The starting design was an 87-residue minibinder modelled against sulfite reductase from Alphaproteobacteria, possibly a single domain of that enzyme.

Target sequence: MRNVITANRLEDGIVVYLGHTGDWTSDLAAARVVDSRHDLEALEKIAAAAVAACHVVGVYAMDVDLSSGKPMPKSVREKIRAAHRQTFKDLTEIEIR

Starting design: QKSKKKLKEILSNLFKRLKSKKFLKNLIKFYLNDGSDDSEDLSEYEENLKEVIRAIKELLRKKVPDASDEDIDKSLDNFFKNIKKQL

Co-folded model of the target and the binder:
Amino acid sequence: MRNVITANRLEDGIVVYLGHTGDWTSDLAAARVVDSRHDLEALEKIAAAAVAACHVVGVYAMDVDLSSGKPMPKSVREKIRAAHRQTFKDLTEIEIR
Amino acid sequence: QKSKKKLKEILSNLFKRLKSKKFLKNLIKFYLNDGSDDSEDLSEYEENLKEVIRAIKELLRKKVPDASDEDIDKSLDNFFKNIKKQL
Repeated sequence: MRNVITANRLEDGIVVYLGHTGDWTSDLAAARVVDSRHDLEALEKIAAAAVAACHVVGVYAMDVDLSSGKPMPKSVREKIRAAHRQTFKDLTEIEIR
Repeated sequence: QKSKKKLKEILSNLFKRLKSKKFLKNLIKFYLNDGSDDSEDLSEYEENLKEVIRAIKELLRKKVPDASDEDIDKSLDNFFKNIKKQL
């Protein structure tokens, strides 16, 4: 079992992952990976505090593949999220009004 | 009445965290069906907006467990309409 914690950052809605220092990063490769329930519970407590402070929403544990030496998504949904194609820069014409 | 007031307070505080005006305008457009004409390539972006809206509703349910789904939906609708007027 290999997990990272993912969420959406509330201030701009982008997909983020819980990093090694308790920070939230948009780069899945920089996410803290845990392989025990004990360590996952520690990460979930950090994430719950971030939810309570309204820094992130939609927190959940995501299963990852470490065969390449860094965490990789295992499903299409998670691949799409990690690619950040949902960023607003692809829709800049929305600012045209 | 009591849960609707609490929902309004929570949404007001949550709005203070929304720093990106661009993201906020897109949430408003998506939620109120003011969407753009660029629908072909919006599915991934629309799914992100859907996930954020769902997560906000889930947060509201946890903070106000007595609120019905209808109360939550009405509160979000009123909140986004009011902010749209201010933008």

The binder's first two helices and their connecting loop lay against the target's Leu10–Gly13 stretch, with binder Lys19 and Ser20 forming backbone hydrogen bonds to target Glu11. Its third helix ran past target Asn8, Val57, Arg77 and Ile80. All structures and effects here came from a prediction model rather than measurement, and real binding may differ.

The first variant carried p.Leu18Ile in the binder's connecting loop, where leucine only grazed target Leu10 and Glu11. The predicted effect was positive, and this became the running best. Isoleucine packed against Leu10, perhaps because branching nearer the backbone placed its nonpolar surface better.

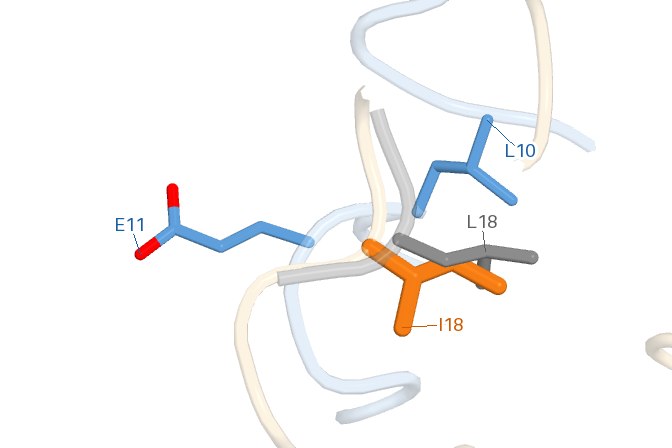
The p.Leu18Ile site with target Leu10 and Glu11; in close-ups the old side chain is gray, the new one orange and target residues blue. Throughout, dashed lines are the polar contacts of just the one model drawn; the text follows the consensus of the predictions, so the two can differ.

In the third helix, p.Glu46Trp replaced a glutamate that brushed target Leu91. The predicted effect was neutral, and the substitution was not kept. Tryptophan found no lasting partner on the target, so its large ring probably had little to contribute.

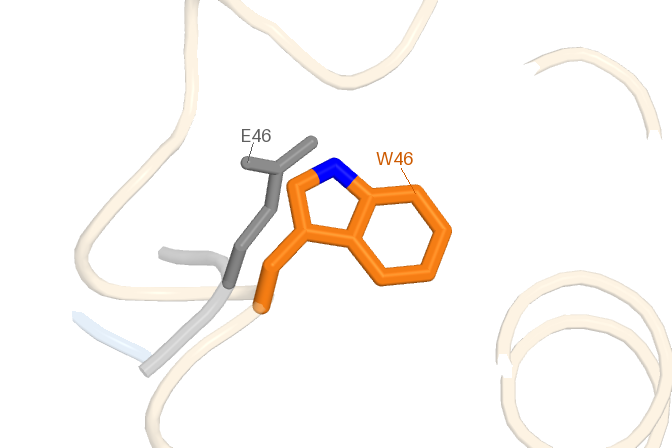
The p.Glu46Trp site, with no target residue near enough to be drawn.

Further along that helix, p.Ala55Leu enlarged a side chain resting on target Val57. This had a strongly negative predicted effect. The model could no longer place the binder reliably, suggesting too little room for leucine against this target loop.

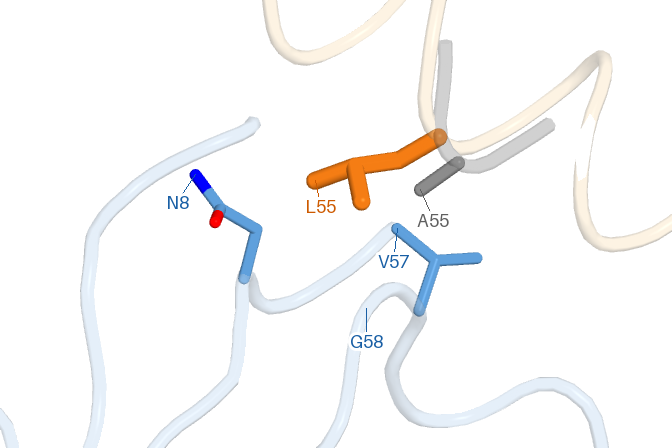
The p.Ala55Leu site with target Asn8, Val57 and Gly58.

Binder Arg17, in the first helix, lay against target Leu10 and Cys54 and hydrogen-bonded to the backbone of target Ala53. For p.Arg17Leu, the predicted effect was negative. Leucine retained only the Leu10 contact, apparently lacking the reach and polar tip needed to engage the neighbouring target segment too.

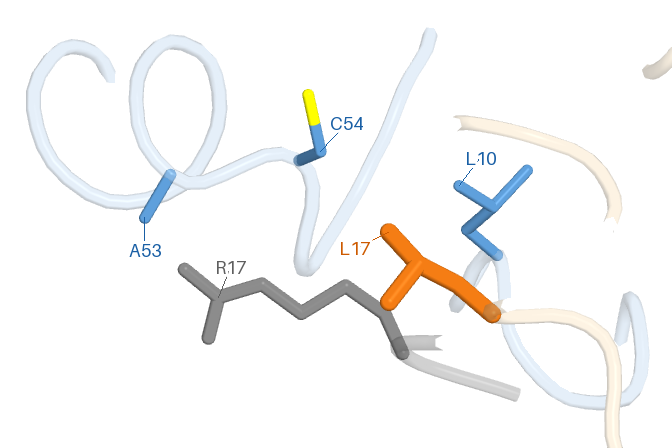
The p.Arg17Leu site with target Leu10, Ala53 and Cys54.

The next variant combined p.Arg17Val, p.Glu44Tyr and p.Asn48Tyr. Besides the arginine, it replaced two third-helix residues: Glu44, which rested on target Ile80, and Asn48, which touched target His84 and hydrogen-bonded to target Asn8 and the Gly13 backbone. Together their predicted effect was strongly negative.

The binder shifted, and its Val17 reached only Leu10. Tyr44 lay on target Val76 and Ile80, while Tyr48 packed against Asn8 and Gly13, keeping the Gly13 bond but losing the one to Asn8. Binder Lys63 gained a bond to the target's Ala52 backbone, and binder Tyr45 left target Leu91. The lost hydrogen bonds may have mattered, but no single substitution could be blamed.

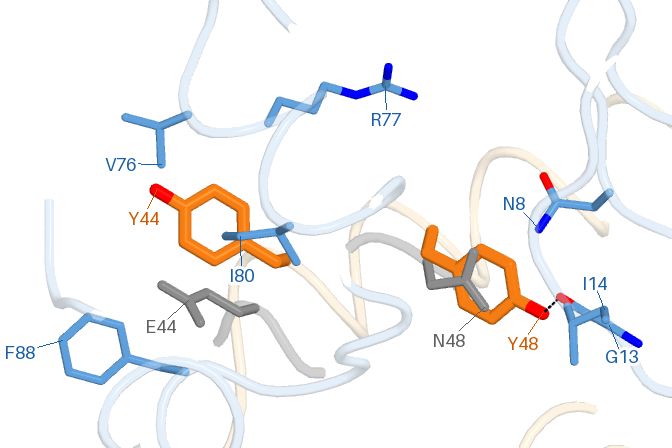
The p.Asn48Tyr and p.Glu44Tyr sites with target residues including Asn8, Gly13, Val76 and Ile80.

With p.Val52Gly, the third helix gave up a side chain that leaned on target Asn8. The predicted effect was sharply negative, and no dependable binding arrangement emerged. Glycine probably left a gap against the target strand and may also have loosened the helix.

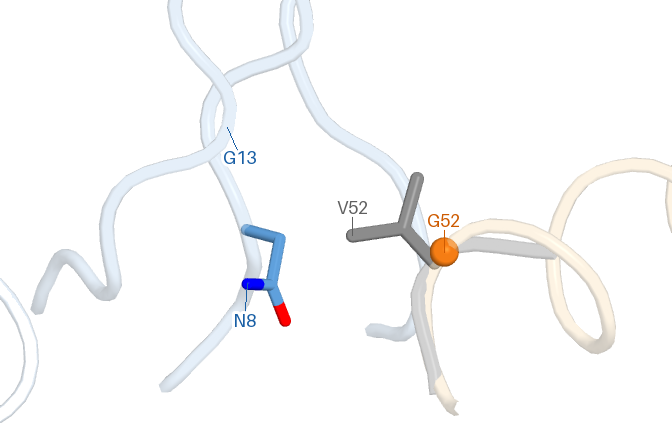
The p.Val52Gly variant laid onto the earlier design's pose, with target Asn8 and Gly13.

Another variant brought together p.Phe23Ile, p.Asn26Lys and p.Tyr45Glu. In the second helix, Phe23 had covered target Asp12, Gly13 and Phe88, while Asn26 skimmed target Phe88, Leu91 and Thr92; third-helix Tyr45 had rested on target Thr87 and Leu91. The combination's predicted effect was heavily negative, leaving the binder's position uncertain. Losing both aromatic rings was a plausible cause, though the substitutions were not separated.

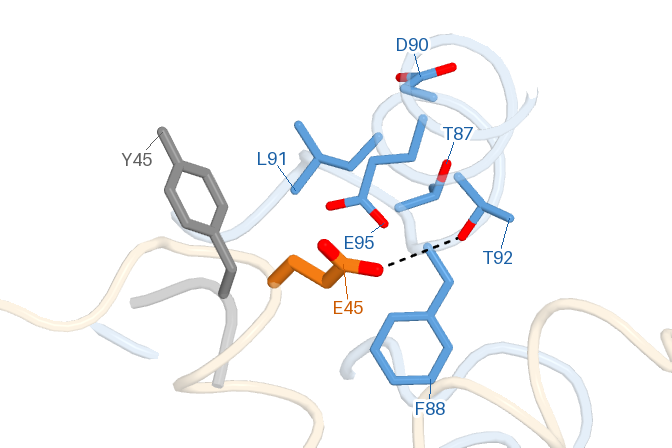
The p.Tyr45Glu site with target residues including Thr87, Phe88 and Leu91.

The substitutions p.Ser20Tyr, p.Phe23Lys and p.Leu59Ile were also made together. Beyond Phe23, they affected binder Ser20, which paired with the target's Glu11 backbone and touched Asp12, and third-helix Leu59, which lightly met target Val51 and Val57. A large negative effect was predicted, with no trustworthy placement. Crowding in the binder's loop or loss of the phenylalanine ring could each have contributed.

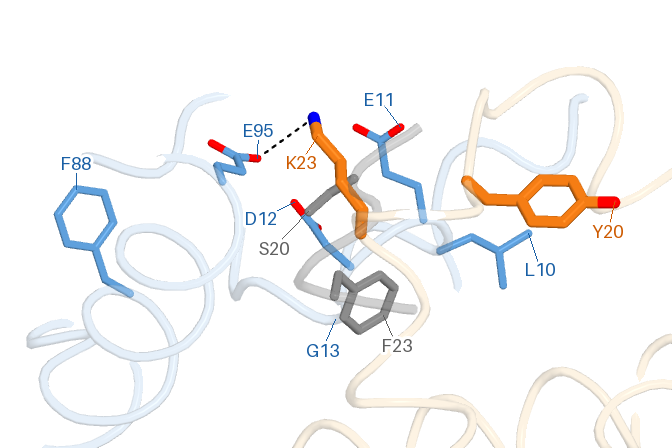
The p.Phe23Lys and p.Ser20Tyr sites with target residues including Glu11, Asp12, Gly13 and Phe88.

Binder Glu51, in the third helix, formed a salt bridge with target Arg77, and p.Glu51Lys reversed its charge. The predicted effect was strongly negative. The model settled on no reliable complex, consistent with an attraction having turned into repulsion.

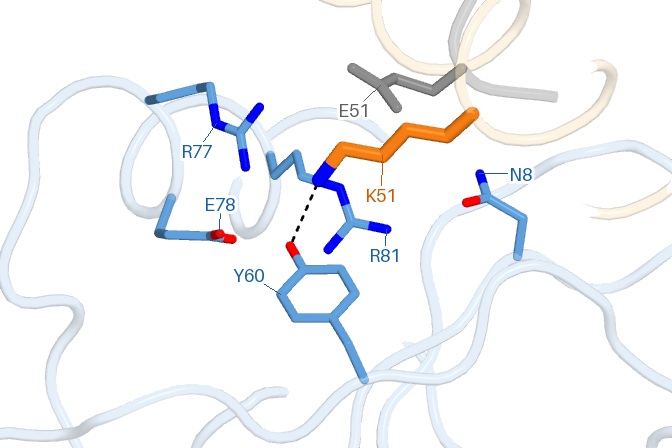
The p.Glu51Lys site with target residues including Arg77, Glu78 and Arg81.

In the second helix, p.Lys22Thr shortened a side chain that lay on target Thr92. Here the predicted effect was positive, and threonine joined Ile18 in the running best. It packed on target Leu91 instead. A compact, uncharged residue may have fitted this surface better, although the contact swap alone did not explain the gain.

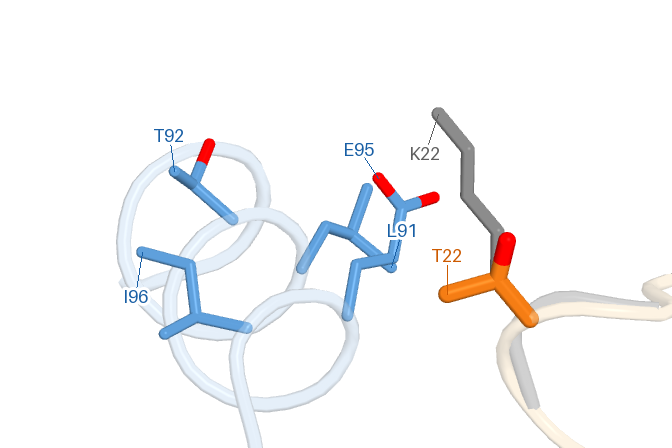
The p.Lys22Thr site with target Leu91, Thr92, Glu95 and Ile96.

Next door, p.Phe23Met replaced the ring that covered target Asp12 and Gly13. Its predicted effect proved strongly negative, and the binder's placement became uncertain. Since methionine is also hydrophobic, the flat, rigid shape of phenylalanine probably mattered, as it can lie closely over a glycine backbone.

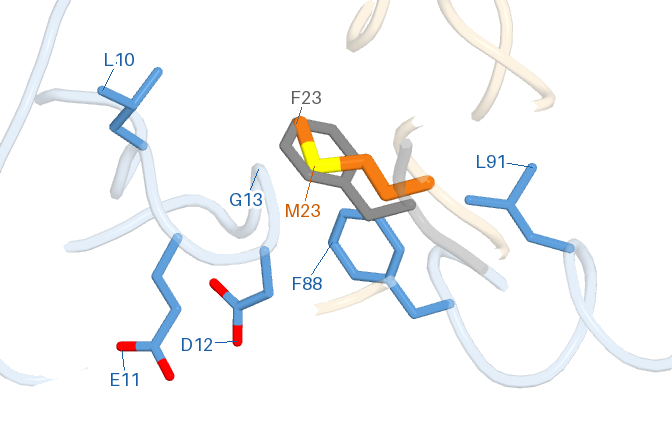
The p.Phe23Met site with target residues including Asp12, Gly13 and Phe88.

The substitution p.Glu51Lys was then made in the Thr22 background, where the glutamate still paired with target Arg77. Again the predicted effect was large and negative. This time the model placed the lysine near Arg77, supporting charge repulsion as the reason. New contacts from binder Tyr45 to target Thr87 and from binder Lys63 to the target's Ala52 backbone did not compensate.

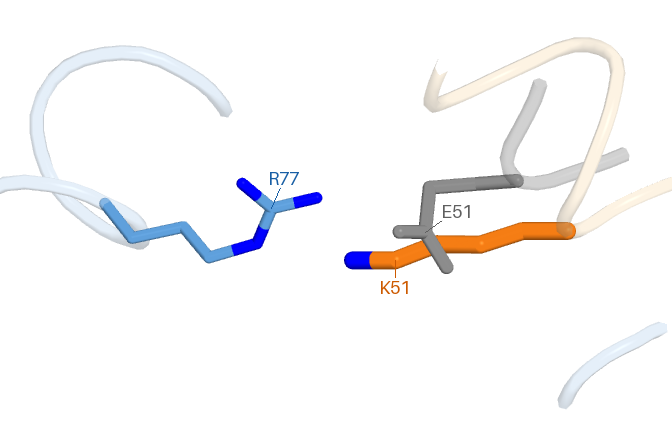
The p.Glu51Lys site with target Arg77.

One variant shortened several third-helix side chains through p.Glu44Asp, p.Glu46Ala and p.Val52Ala. Glu44 had touched target Ile80, Glu46 had no persistent partner, and Val52 had met target Asn8. Their joint predicted effect was severely negative, and the complex could not be modelled with confidence. Shrinking binder position 52 echoed the glycine result, but its share could not be isolated.

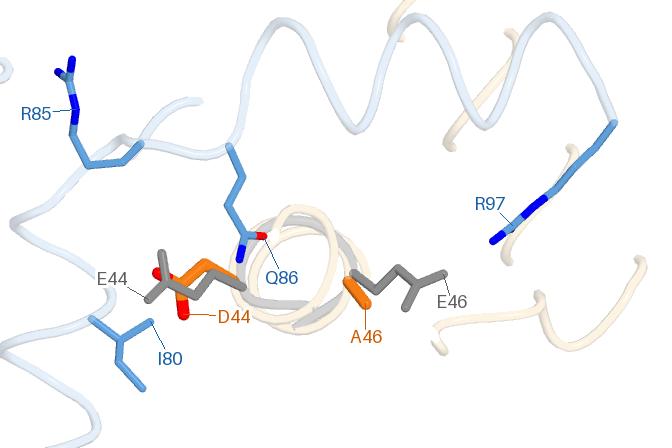
The p.Glu44Asp and p.Glu46Ala sites laid onto the earlier design's pose, with target Ile80, Arg85, Gln86 and Arg97.

With p.Val52Asn, the valine against target Asn8 became a polar residue of similar size. A positive effect was predicted, and the variant became the running best. Asparagine packed on target Asn8 and Gly13 and hydrogen-bonded to the Gly13 backbone, so it probably filled the space while satisfying a polar group that valine could not. Elsewhere, binder Lys29 gained a salt bridge with target Glu95, and binder Tyr45 met target Ile96.

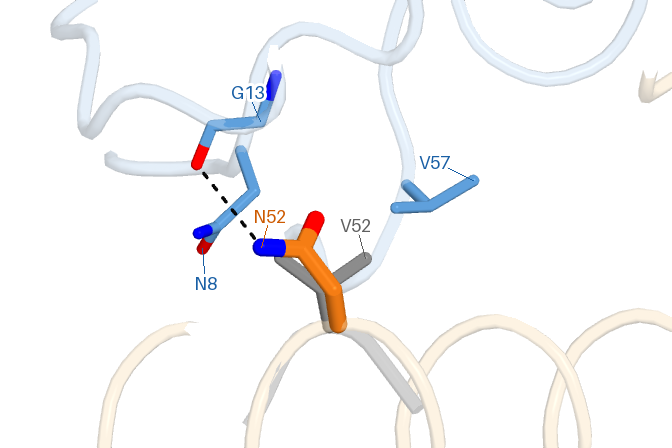
The p.Val52Asn site with target Asn8, Gly13 and Val57.

In the first helix, p.Leu14Val trimmed a residue touching target Leu10 and Cys54. The predicted effect was essentially nil, so leucine stayed. Valine kept only the Leu10 contact, but binder Arg17 regained its bond to the target's Ala53 backbone and binder Ile56 reached Leu10, possibly offsetting the loss.

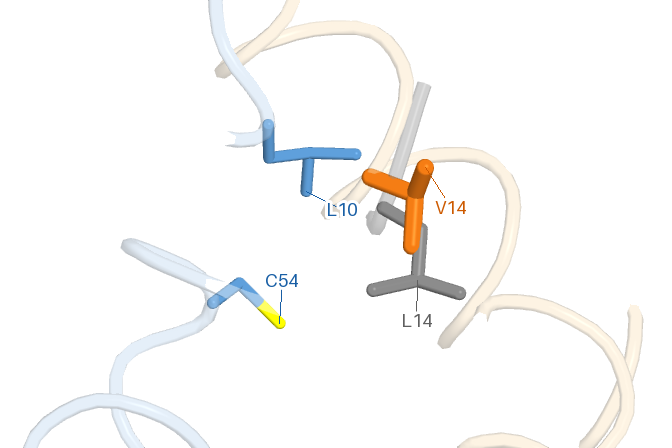
The p.Leu14Val site with target Leu10 and Cys54.

A further variant combined p.Asn13Ile, p.Glu44Pro and p.Ala55Gly. First-helix Asn13 had made no consistent target contact, while Glu44 rested on target Ile80 and Ala55 on target Val57. The predicted effect was positive, and all three were kept.

The new residues made only glancing contacts: Ile13 with target Cys54, Pro44 with target Ile80 and Phe88, and Gly55 with target Val57 and Gly58. However, binder Ile56 now packed on target Leu10, and binder Leu59 on target Val51 and Cys54. Glycine may have let the helix settle closer, which would fit the leucine result at that position, but the credit belonged to the set.

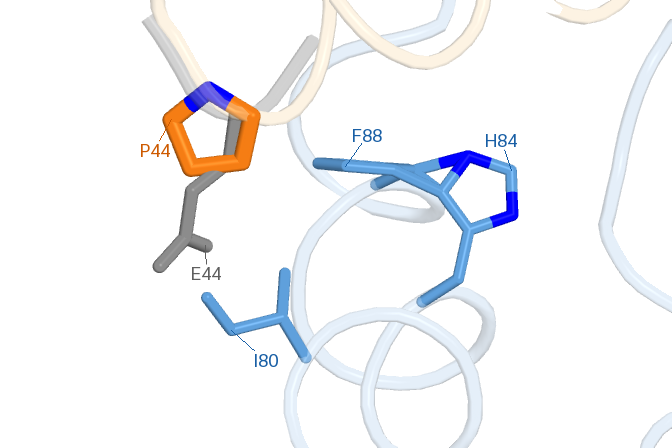
The p.Glu44Pro site with target Ile80, His84 and Phe88.

That variant was the best overall, carrying p.Asn13Ile, p.Leu18Ile, p.Lys22Thr, p.Glu44Pro, p.Val52Asn and p.Ala55Gly. Its predicted improvement over the start was large, and its interface was modelled confidently.

Final design: QKSKKKLKEILSILFKRIKSKTFLKNLIKFYLNDGSDDSEDLSPYEENLKENIRGIKELLRKKVPDASDEDIDKSLDNFFKNIKKQL

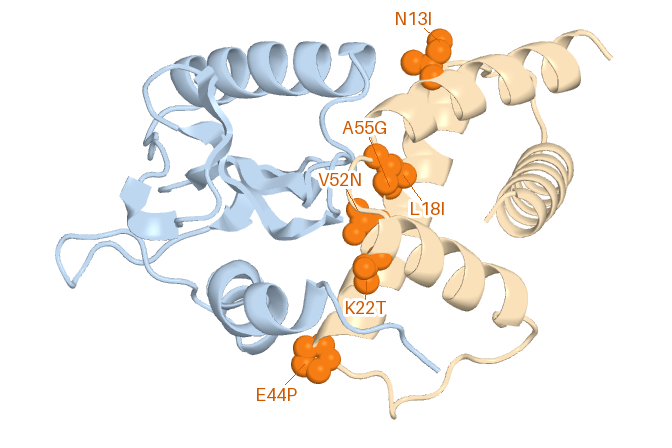
The whole final complex, with the target pale blue, the binder pale orange and side chains that differ from the start as orange spheres.

For this target, the predictions favored nonpolar cover around its Leu10 and Cys54, supplied by binder Leu14, Ile18, Ile56 and Leu59, with Arg17 reaching across to the target's Ala53 backbone. They favored an aromatic ring at binder position 23 over target Asp12 and Gly13, beside the backbone pairing of binder Lys19 and Ser20 with target Glu11. Target Asn8 and Gly13 were best served by asparagines at binder positions 48 and 52, although only the latter was tested alone. Binder position 51 called for a negative charge, facing target Arg77 and Arg81.

The final model also engaged the target's tail, with a small polar Thr22 on the binder hydrogen-bonding to target Thr92 and Glu93. Binder Asn26 and Lys29 bonded to the tail's backbone, Lys29 paired with target Glu95, and binder Phe30, Tyr45 and Leu49 surrounded target Ile96. Of these, only Thr22 was tested individually.

On the binder, the predictions argued against bulk at position 55, a missing side chain at 52, a shorter nonpolar residue at 17, loss of the ring at 23, and a positive charge at 51 facing the target's arginines.